A minibinder against peptidyl-prolyl cis-trans isomerase C

The target was peptidyl-prolyl cis-trans isomerase C, an enzyme that interconverts the cis and trans forms of peptide bonds preceding proline.

Target sequence: MSQISAQHILVDHEYEITDLLKKIEEGKTFEELARDYSNCPSGKDGGSLGSFGKGMMVKPFEQAAFALKVGEVSGAVRTQFGYHLIKRTA

Starting binder, 94 residues: DKAFERLARILLRRIFRELVRLNPHQPKSARELFNANYDKLYDTLAYYYRKNKRELKKMGVVSKKKLKRLVKKRMKRIAKKSVTELGLFMNPDQ

Here is the predicted structure of the unmutated complex.
Amino acid sequence: MSQISAQHILVDHEYEITDLLKKIEEGKTFEELARDYSNCPSGKDGGSLGSFGKGMMVKPFEQAAFALKVGEVSGAVRTQFGYHLIKRTA
Amino acid sequence: DKAFERLARILLRRIFRELVRLNPHQPKSARELFNANYDKLYDTLAYYYRKNKRELKKMGVVSKKKLKRLVKKRMKRIAKKSVTELGLFMNPDQ
């Protein structure tokens, strides 16, 4: 069973995800946006969560992250903690 | 840095207690997750302590007493968000 690596940005509202996706289209990096907008302390590290396999993360996050191709950014992903934007990095 | 050390100790203890509360069926898993991330949590708190102190000074907070109080308030929020993020790794099926 493979492990993947991902970054995330956690925000309170779904519209903030839409705004982030627009900023990515405009050329902002995921890492800049994590630093500037994420509610999570990993924002200082570009939102990096490191590597994980299946069974390690809450299901909605896991399902979305494993569905991404390397380099791909998700849409809004709801967890009990709020709304995530996820980028798979490996 | 003694002020940070005391605050960090308090906040790390709170992070641990909150992780246990979020996973009451498997407190051993919460303890293992906390222990595995202790150094990263400490470094994260140090980073945000310095960042928030700098930002508050830049906003014009010159009173040492007020600065200490406001930094502490901001750091409590960082600790809460640390619990949230580690919660992503607490699979309820464990």
């Amino acid at each position: 069973m493979s492990q993947i690596s991902a970054q995330h940005i956690l925000v309170d509202h779904e519209y903030e995800i839409t705004d982030l996706l627009k900023k990515i289209e405009e050329g902002k990096t995921f890492e800049e946006l994590a630093r500037d907008y994420s509610n999570c302390p990993s924002g200082k590290d570009g939102g990096s969560l490191g590597s994980f396999g299946k069974g390690m993360m809450v299901k909605p996050f896991e399902q979305a992250a494993f569905a991404l191709k390397v380099g791909e950014v998700s849409g809004a992903v709801r967890t009990q903690f709020g709304y995530h934007l996820i980028k798979r990095t490996a | 840095d003694k002020a940070f050390e005391r605050l960090a100790r308090i906040l790390l203890r709170r992070i641990f207690r909150e992780l246990v509360r979020l996973n009451p069926h498997q407190p051993k898993s919460a303890r293992e997750l906390f222990n595995a991330n202790y150094d990263k949590l400490y470094d994260t708190l140090a980073y945000y302590y310095r960042k928030n102190k700098r930002e508050l000074k830049k906003m014009g907070v010159v009173s040492k007493k007020k600065l200490k109080r406001l930094v502490k308030k901001r750091m409590k929020r960082i600790a809460k968000k640390s619990v949230t993020e580690l919660g992503l790794f607490m699979n309820p099926d464990q």

The target's site had a largely polar side, including His8 and the stretch from Asn39 to Asp45, and a hydrophobic side, including Leu49, Phe52, Met56, Met57, Val58, Phe61 and Phe81. The binder met it with its second and third helices. All structures and binding outcomes described here were computed, not measured. Every replacement was made in the binder, on the best design so far, called the current lead.

The first variant had glutamine in place of Lys40, glutamate in place of both Tyr47 and Lys81, and arginine in place of Glu85. Lys40 had no regular partner, Tyr47 touched target Lys44, Lys81 touched target Asn39 and Pro41, and Glu85 hydrogen-bonded to target His8 and Ser42. In the prediction, it seemed to bind far less strongly than the starting design. No reliable binding arrangement emerged. Reversing the charge at position 85 may have disrupted its hydrogen bonds, although that change was not isolated.

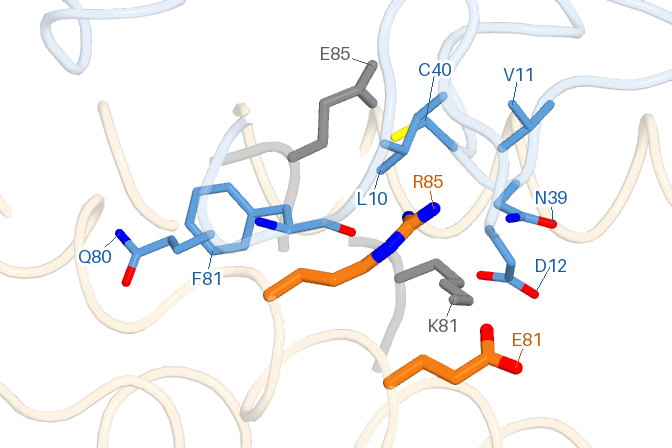
Arginine in place of Glu85 and glutamate in place of Lys81, overlaid on the earlier pose, with old side chains gray, new ones orange, and target residues, including Asp12, Asn39 and Phe81, blue. Throughout, dashed lines are the polar contacts of just the one model drawn; the text follows the consensus of the predictions, so the two can differ.

Next came lysine in place of Leu22, a first-helix residue with no lasting target contact. With this replacement, the binder was predicted to hold the target much more loosely. Its position became uncertain, which the contacts did not explain.

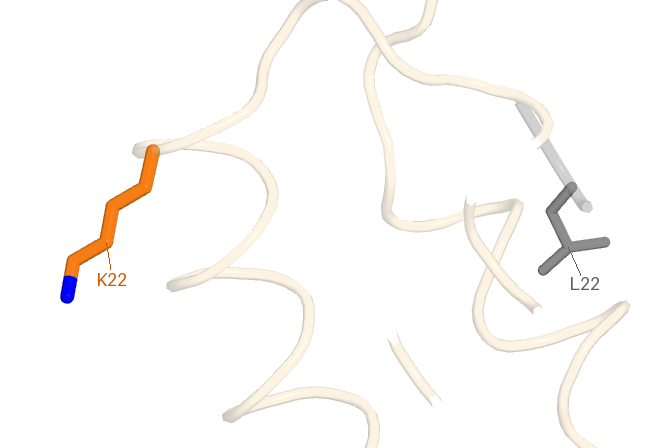
Lysine in place of Leu22, with no target residue near enough to show.

Valine in place of Thr44, leucine in place of Tyr48, glutamate in place of Leu88 and isoleucine in place of Phe89 were tried together. Thr44 and Tyr48 had rested against target Pro41 and Lys44, Leu88 against target Phe61, Phe81 and His84, and Phe89 against target Leu49 and Met57. Modelled binding dropped steeply. No dependable complex was obtained. Burying a carboxylate among aromatic rings is usually costly, making Glu88 one plausible cause.

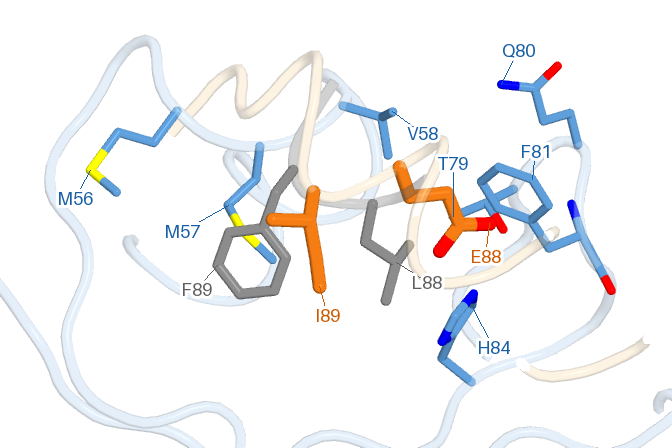
Glutamate in place of Leu88 and isoleucine in place of Phe89, overlaid on the earlier pose, with target Met57, Phe81 and His84.

Another variant had arginine in place of Tyr47, which had leaned on target Lys44. Computed binding moved sharply downward relative to the current lead. The new contacts could not be established, but a positive side chain was probably a poorer neighbor for lysine than a ring able to lie along its hydrocarbon stem.

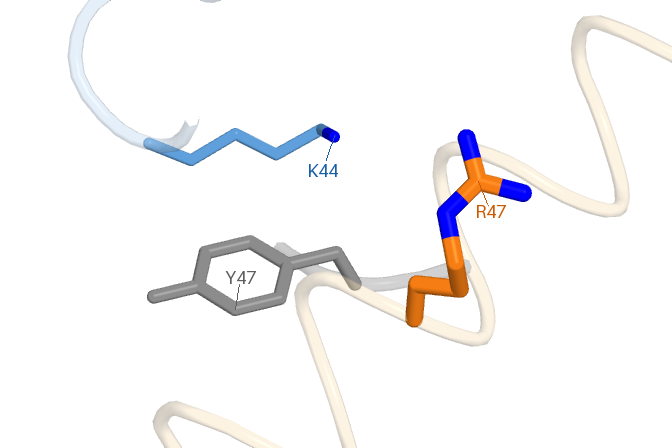
Arginine in place of Tyr47, overlaid on the earlier pose, with target Lys44.

Lysine in place of Leu22 was then paired with phenylalanine in place of Lys81. Only Lys81 had steadily touched the target, at Asn39 and Pro41. The pair appeared, in the model, to bind far more weakly than the current lead. Its placement was unreliable, and since Lys22 alone had done likewise, little could be learned about the phenylalanine.

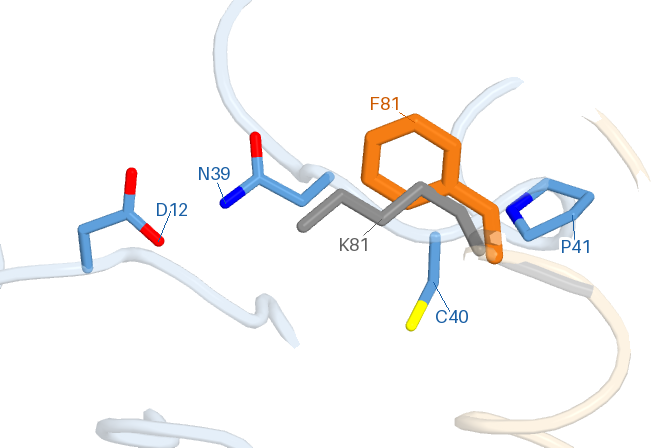
Phenylalanine in place of Lys81, with target Asp12, Asn39, Cys40 and Pro41.

The third helix received tyrosine in place of both Ile78 and Thr84, phenylalanine in place of Lys81 and histidine in place of Glu85. Ile78 had grazed target Pro41, Lys81 had rested on it, Thr84 had met target Phe81, and Glu85 had bonded to target His8 and Ser42. So altered, the binder was expected to bind much more loosely. No clear interface emerged, perhaps because the rings crowded the helix face or the carboxylate was missed.

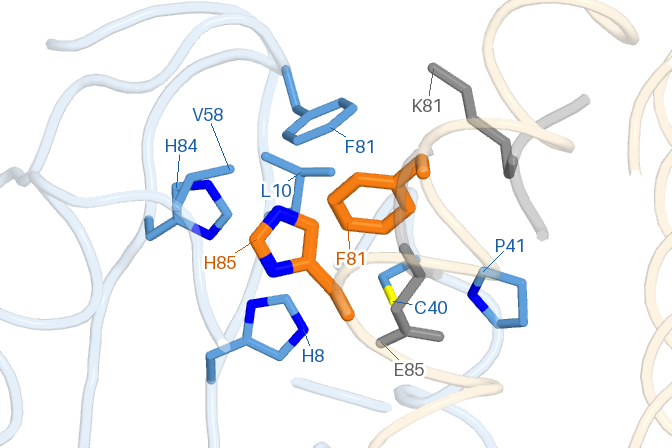
Histidine in place of Glu85 and phenylalanine in place of Lys81, with target His8, Pro41 and Phe81.

Leucine in place of Lys40, serine in place of Thr44, phenylalanine in place of Tyr47 and tryptophan in place of Phe89 were tried next. Lys40 had lacked a steady partner, Thr44 and Tyr47 had both touched target Lys44, and Phe89 had covered target Leu49 and Met57. Predicted binding fell greatly. Without a trustworthy structure, the loss could not be assigned to any one replacement.

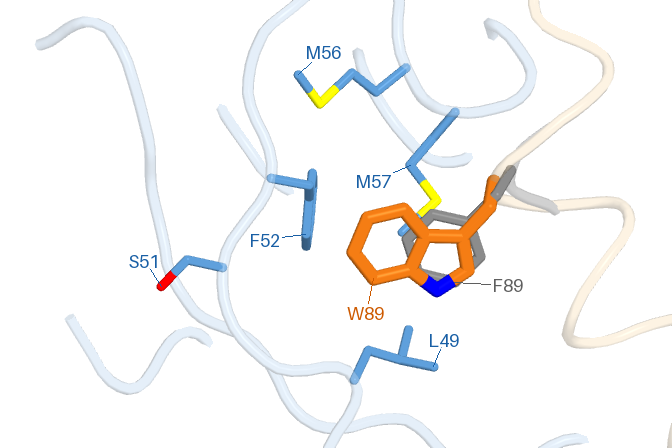
Tryptophan in place of Phe89, with target Leu49, Phe52, Met56 and Met57.

A further variant had lysine in place of Arg9, leucine in place of Met59, arginine in place of Lys81 and methionine in place of Gly87. Arg9 and Met59 had made no regular contact, Lys81 had met target Asn39 and Pro41, and Gly87 had brushed target Val58 and Phe81. Per the model, binding moved far downward. The geometry was unresolved, though a long side chain might not have fitted where glycine approached the target.

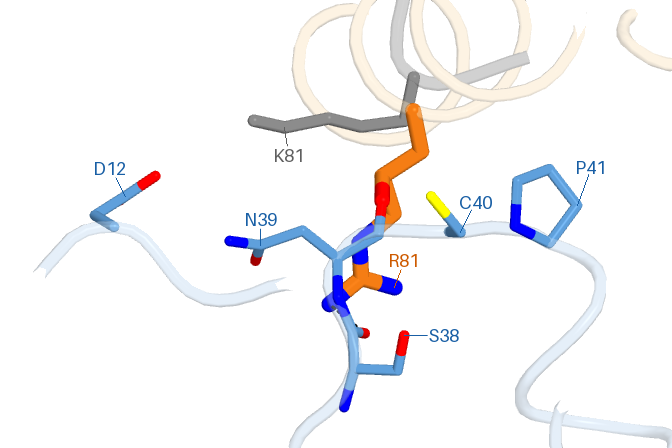
Arginine in place of Lys81, with target Asp12, Asn39 and Pro41.

Next came histidine in place of Asn23, a loop residue with no lasting target contact. This variant seemed, by computation, to bind far more strongly than the starting design, and it became the current lead. His23 also had no steady partner, and binder Glu85 stopped packing against target His8 while keeping the hydrogen bond. These contacts did not explain the gain, which may have arisen through the binder's own conformation.

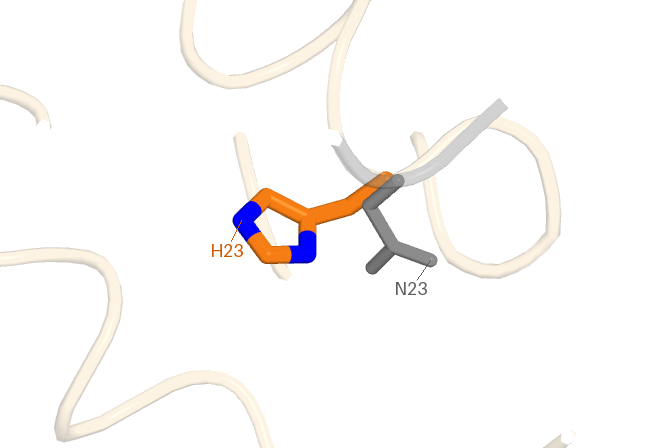
Histidine in place of Asn23, with no target residue near enough to show.

That lead received glutamate in place of Tyr48, isoleucine in place of Thr84, histidine in place of Glu85 and leucine in place of Phe89. On the target, Tyr48 had hydrogen-bonded to the Pro41 backbone, Thr84 had touched Phe81, Glu85 had bonded to His8 and Ser42, and Phe89 had covered Leu49, Phe52 and Met57. With these changes, predicted binding became much looser. The binder could not be reliably placed, possibly because its hold on both sides of the site was disturbed.

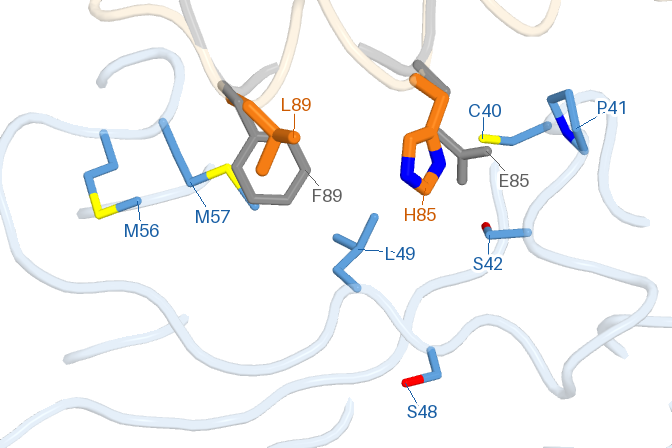
Histidine in place of Glu85 and leucine in place of Phe89, with target Ser42, Leu49 and Met57.

Arginine in place of Val20 was tried with phenylalanine in place of Tyr48. Val20 had no regular partner, while Tyr48 both lay against target Pro41 and Lys44 and bonded to the Pro41 backbone. Modelled binding dropped. Phe48 kept the packing but, lacking a hydroxyl, lost the hydrogen bond, and binder Phe89 lost touch with target Phe52. The hydroxyl probably mattered, although Arg20 could have contributed.

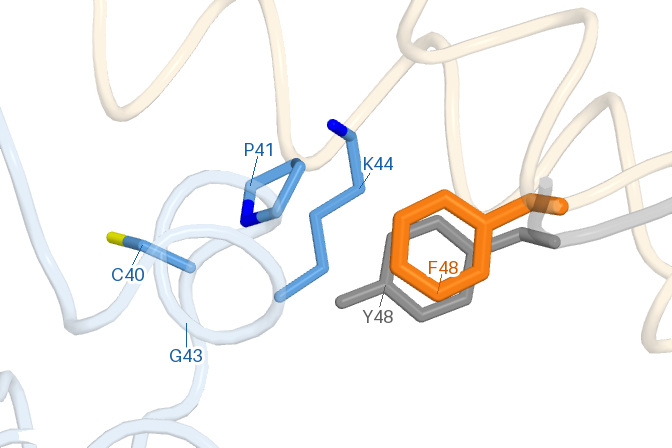
Phenylalanine in place of Tyr48, with target Cys40, Pro41, Gly43 and Lys44.

Leucine in place of Phe89 was then examined alone, at the position covering target Leu49, Phe52 and Met57. Computed binding moved far below that of the current lead. Leu89 reached only Met57. Binder Glu85 also lost its packing against target Pro41, and binder Asn91 its packing and backbone hydrogen bond at target Gly55. Hydrophobicity alone was apparently insufficient, and a broad ring may have been needed to span the patch and steady its neighbors.

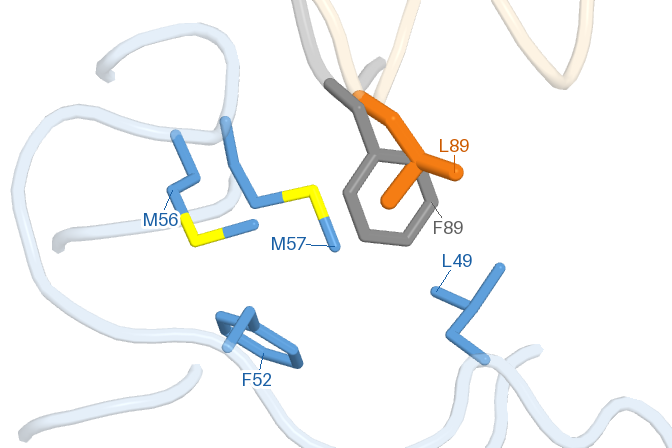
Leucine in place of Phe89, with target Leu49, Phe52, Met56 and Met57.

Another variant combined lysine in place of Arg9 with lysine in place of Leu22, both first-helix positions without steady target contact. It appeared, in the prediction, to bind more strongly than the current lead, and both replacements were carried forward. Neither lysine gained a regular partner, so the contacts offered no explanation. Each had earlier appeared in much poorer variants, which suggested that their effects depended on context, perhaps on His23 or on each other.

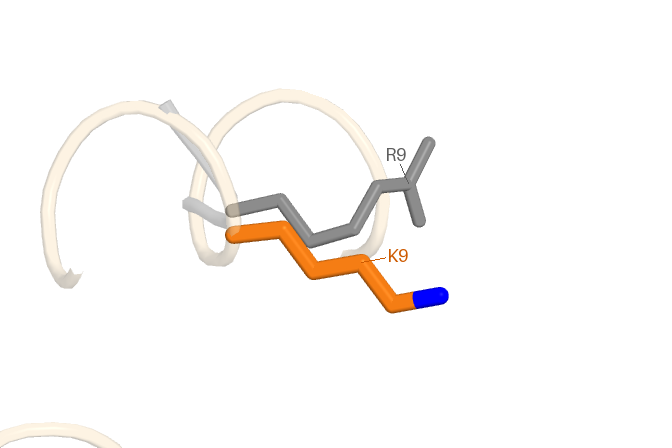
Lysine in place of Arg9, with no target residue near enough to show.

The current lead then received asparagine in place of Asp43, glutamate in place of Tyr47, aspartate in place of Glu85 and arginine in place of Leu88. On the target, Asp43 had grazed Lys44, Tyr47 had rested on it, Glu85 had bonded to His8 and Ser42, and Leu88 had lain against Phe81 and His84. With these in place, the binder was expected to bind far more loosely. No credible arrangement was found. Aspartate's shorter reach and arginine's charge in a hydrophobic hollow were both possible causes.

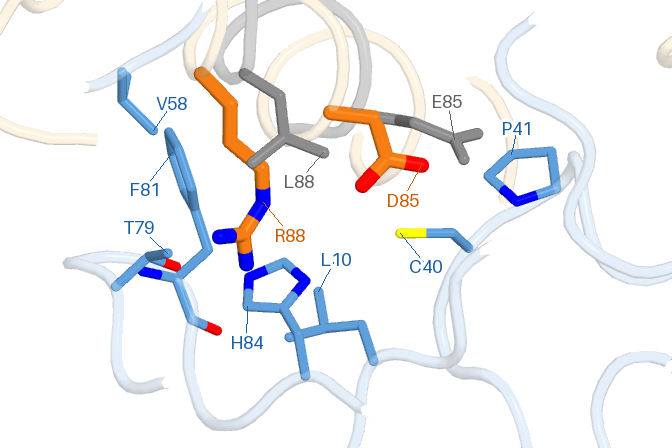
Aspartate in place of Glu85 and arginine in place of Leu88, overlaid on the earlier pose, with target Pro41, Val58, Phe81 and His84.

Asparagine in place of Ile78, isoleucine in place of both Leu88 and Phe89, and arginine in place of Gln94 were tried together. On the target, Ile78 had brushed Pro41, Leu88 had met Phe81 and His84, Phe89 had met Leu49 and Met57, and Gln94 had bonded to the Gly55 backbone. Binding fell steeply, per the model. The complex was poorly defined. Isoleucine, which branches close to the backbone, may have fitted the hydrophobic surface less well.

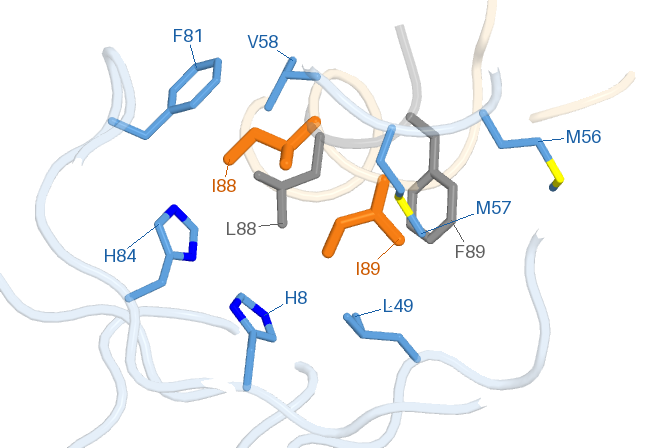
Isoleucine in place of both Leu88 and Phe89, with target Leu49, Met57, Val58 and Phe81.

Glutamine in place of Glu85 accompanied tyrosine in place of Asp93. Glu85 had bonded to target His8 and Ser42, whereas Asp93 had only skimmed target Lys59. Predicted binding moved sharply downward from the current lead. No new contacts could be trusted. Glutamine keeps glutamate's size but not its charge, so the result hinted at a need for the carboxylate, without excluding an effect of Tyr93.

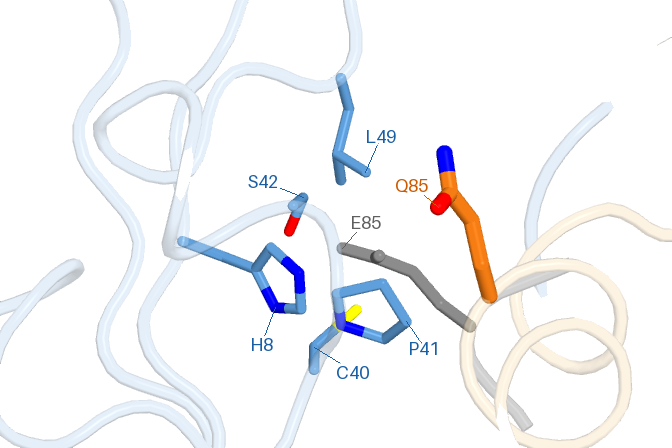
Glutamine in place of Glu85, with target His8, Pro41, Ser42 and Leu49.

The next variant had valine in place of Leu33, histidine in place of Asn37, glutamate in place of Asp43 and tryptophan in place of Phe89. Leu33 and Asn37 had lacked steady partners, Asp43 had grazed target Lys44, and Phe89 had covered target Leu49 and Met57. It seemed, in the model, to bind more strongly, and became the current lead. Val33 and His37 made no regular contact and Glu43 still only grazed Lys44, but Trp89 spread across target Leu49, Phe52, Met56 and Met57. The larger ring was a plausible contributor, though it was not isolated and had earlier appeared in a much poorer combination.

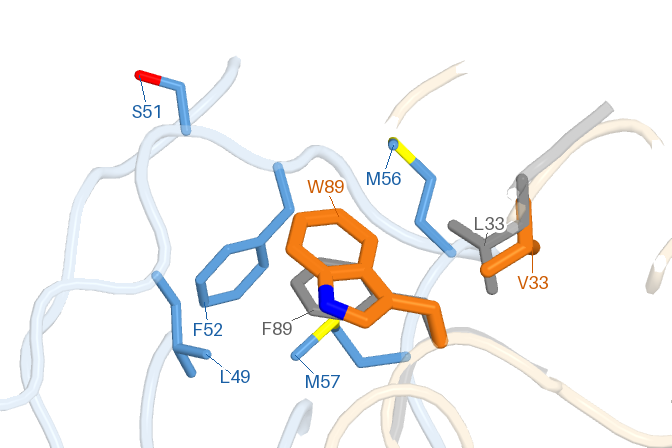
Tryptophan in place of Phe89 and valine in place of Leu33, with target Leu49, Phe52, Met56 and Met57.

Arginine in place of Glu43 reversed a charge in glancing contact with target Lys44. With this replacement, the binder was predicted to bind about as before, and the current lead was kept. Arg43 had no steady partner. Binder Lys40 gained a hydrogen bond to the backbone of target Ser48, while binder Asn91 lost its bond to the backbone of target Met57. These shifts may have cancelled, and the charge at this peripheral position apparently mattered little.

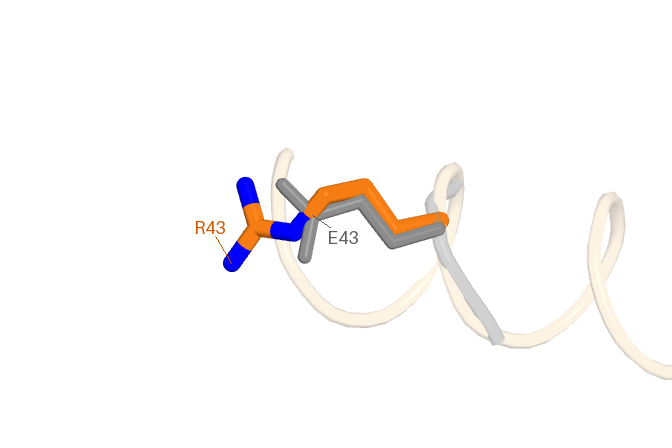
Arginine in place of Glu43, with no target residue near enough to show.

Leucine in place of Tyr48, valine in place of Ser82, tyrosine in place of Leu88 and phenylalanine in place of Asp93 were tried together. On the target, Tyr48 had bonded to the Pro41 backbone, Ser82 had brushed Pro41, Leu88 had nestled among Leu49, Phe61, Phe81 and His84, and Asp93 had skimmed Lys59. Computed binding dropped greatly. No dependable structure resulted. Tyrosine may have overfilled the space at position 88, and leucine at 48 had no hydroxyl to offer.

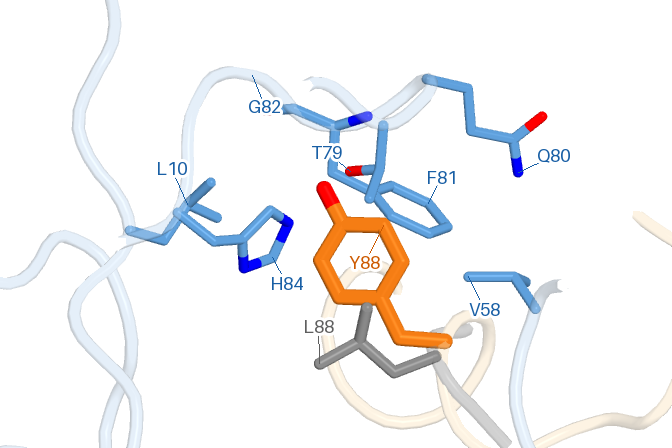
Tyrosine in place of Leu88, overlaid on the earlier pose, with target Leu10, Val58, Phe81 and His84.

The best design overall carried Lys9, Lys22, His23, Val33, His37, Glu43 and Trp89. It was predicted to bind far more strongly than the starting design, with a confidently modelled interface.

Final binder: DKAFERLAKILLRRIFRELVRKHPHQPKSAREVFNAHYDKLYETLAYYYRKNKRELKKMGVVSKKKLKRLVKKRMKRIAKKSVTELGLWMNPDQ

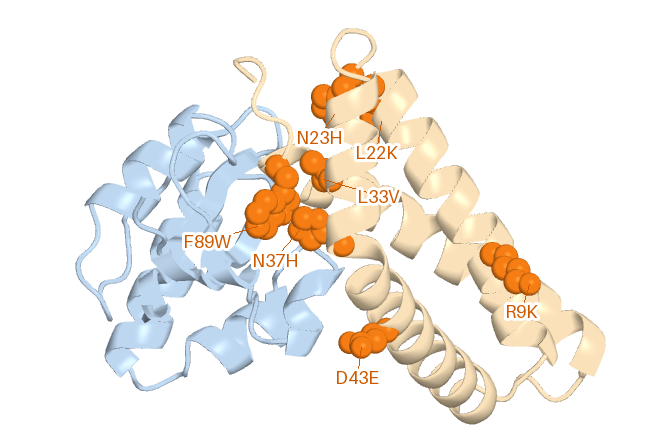
The whole final complex, with the target pale blue, the binder pale orange and side chains differing from the start as orange spheres.

The predictions favored a binder that engaged both sides of the site. On the polar side, they favored glutamate at position 85, hydrogen-bonded to target His8 and Ser42, with tyrosine at 47 against target Lys44 and tyrosine at 48 bonded to the backbone of target Pro41. On the hydrophobic side, they favored leucine at 88, seated among target Leu49, Phe61, Phe81 and His84 with a main-chain hydrogen bond to Val58, and a large aromatic residue at 89 over target Leu49, Phe52, Met56 and Met57. Binder Thr44, Lys81 and Thr84 supplied surrounding contacts, and binder Asn91 bonded to the target backbone at Gly55 and Met57.

The clearest things to avoid at the interface were arginine at 47 and leucine at 89. Every variant that replaced Lys81, Glu85 or Leu88 also had much weaker predicted binding, though always alongside other changes. The predictions thus favored keeping that core intact while varying positions outside it, where histidine at 23 helped greatly and the effect of lysine at 22 appeared to depend on the surrounding sequence.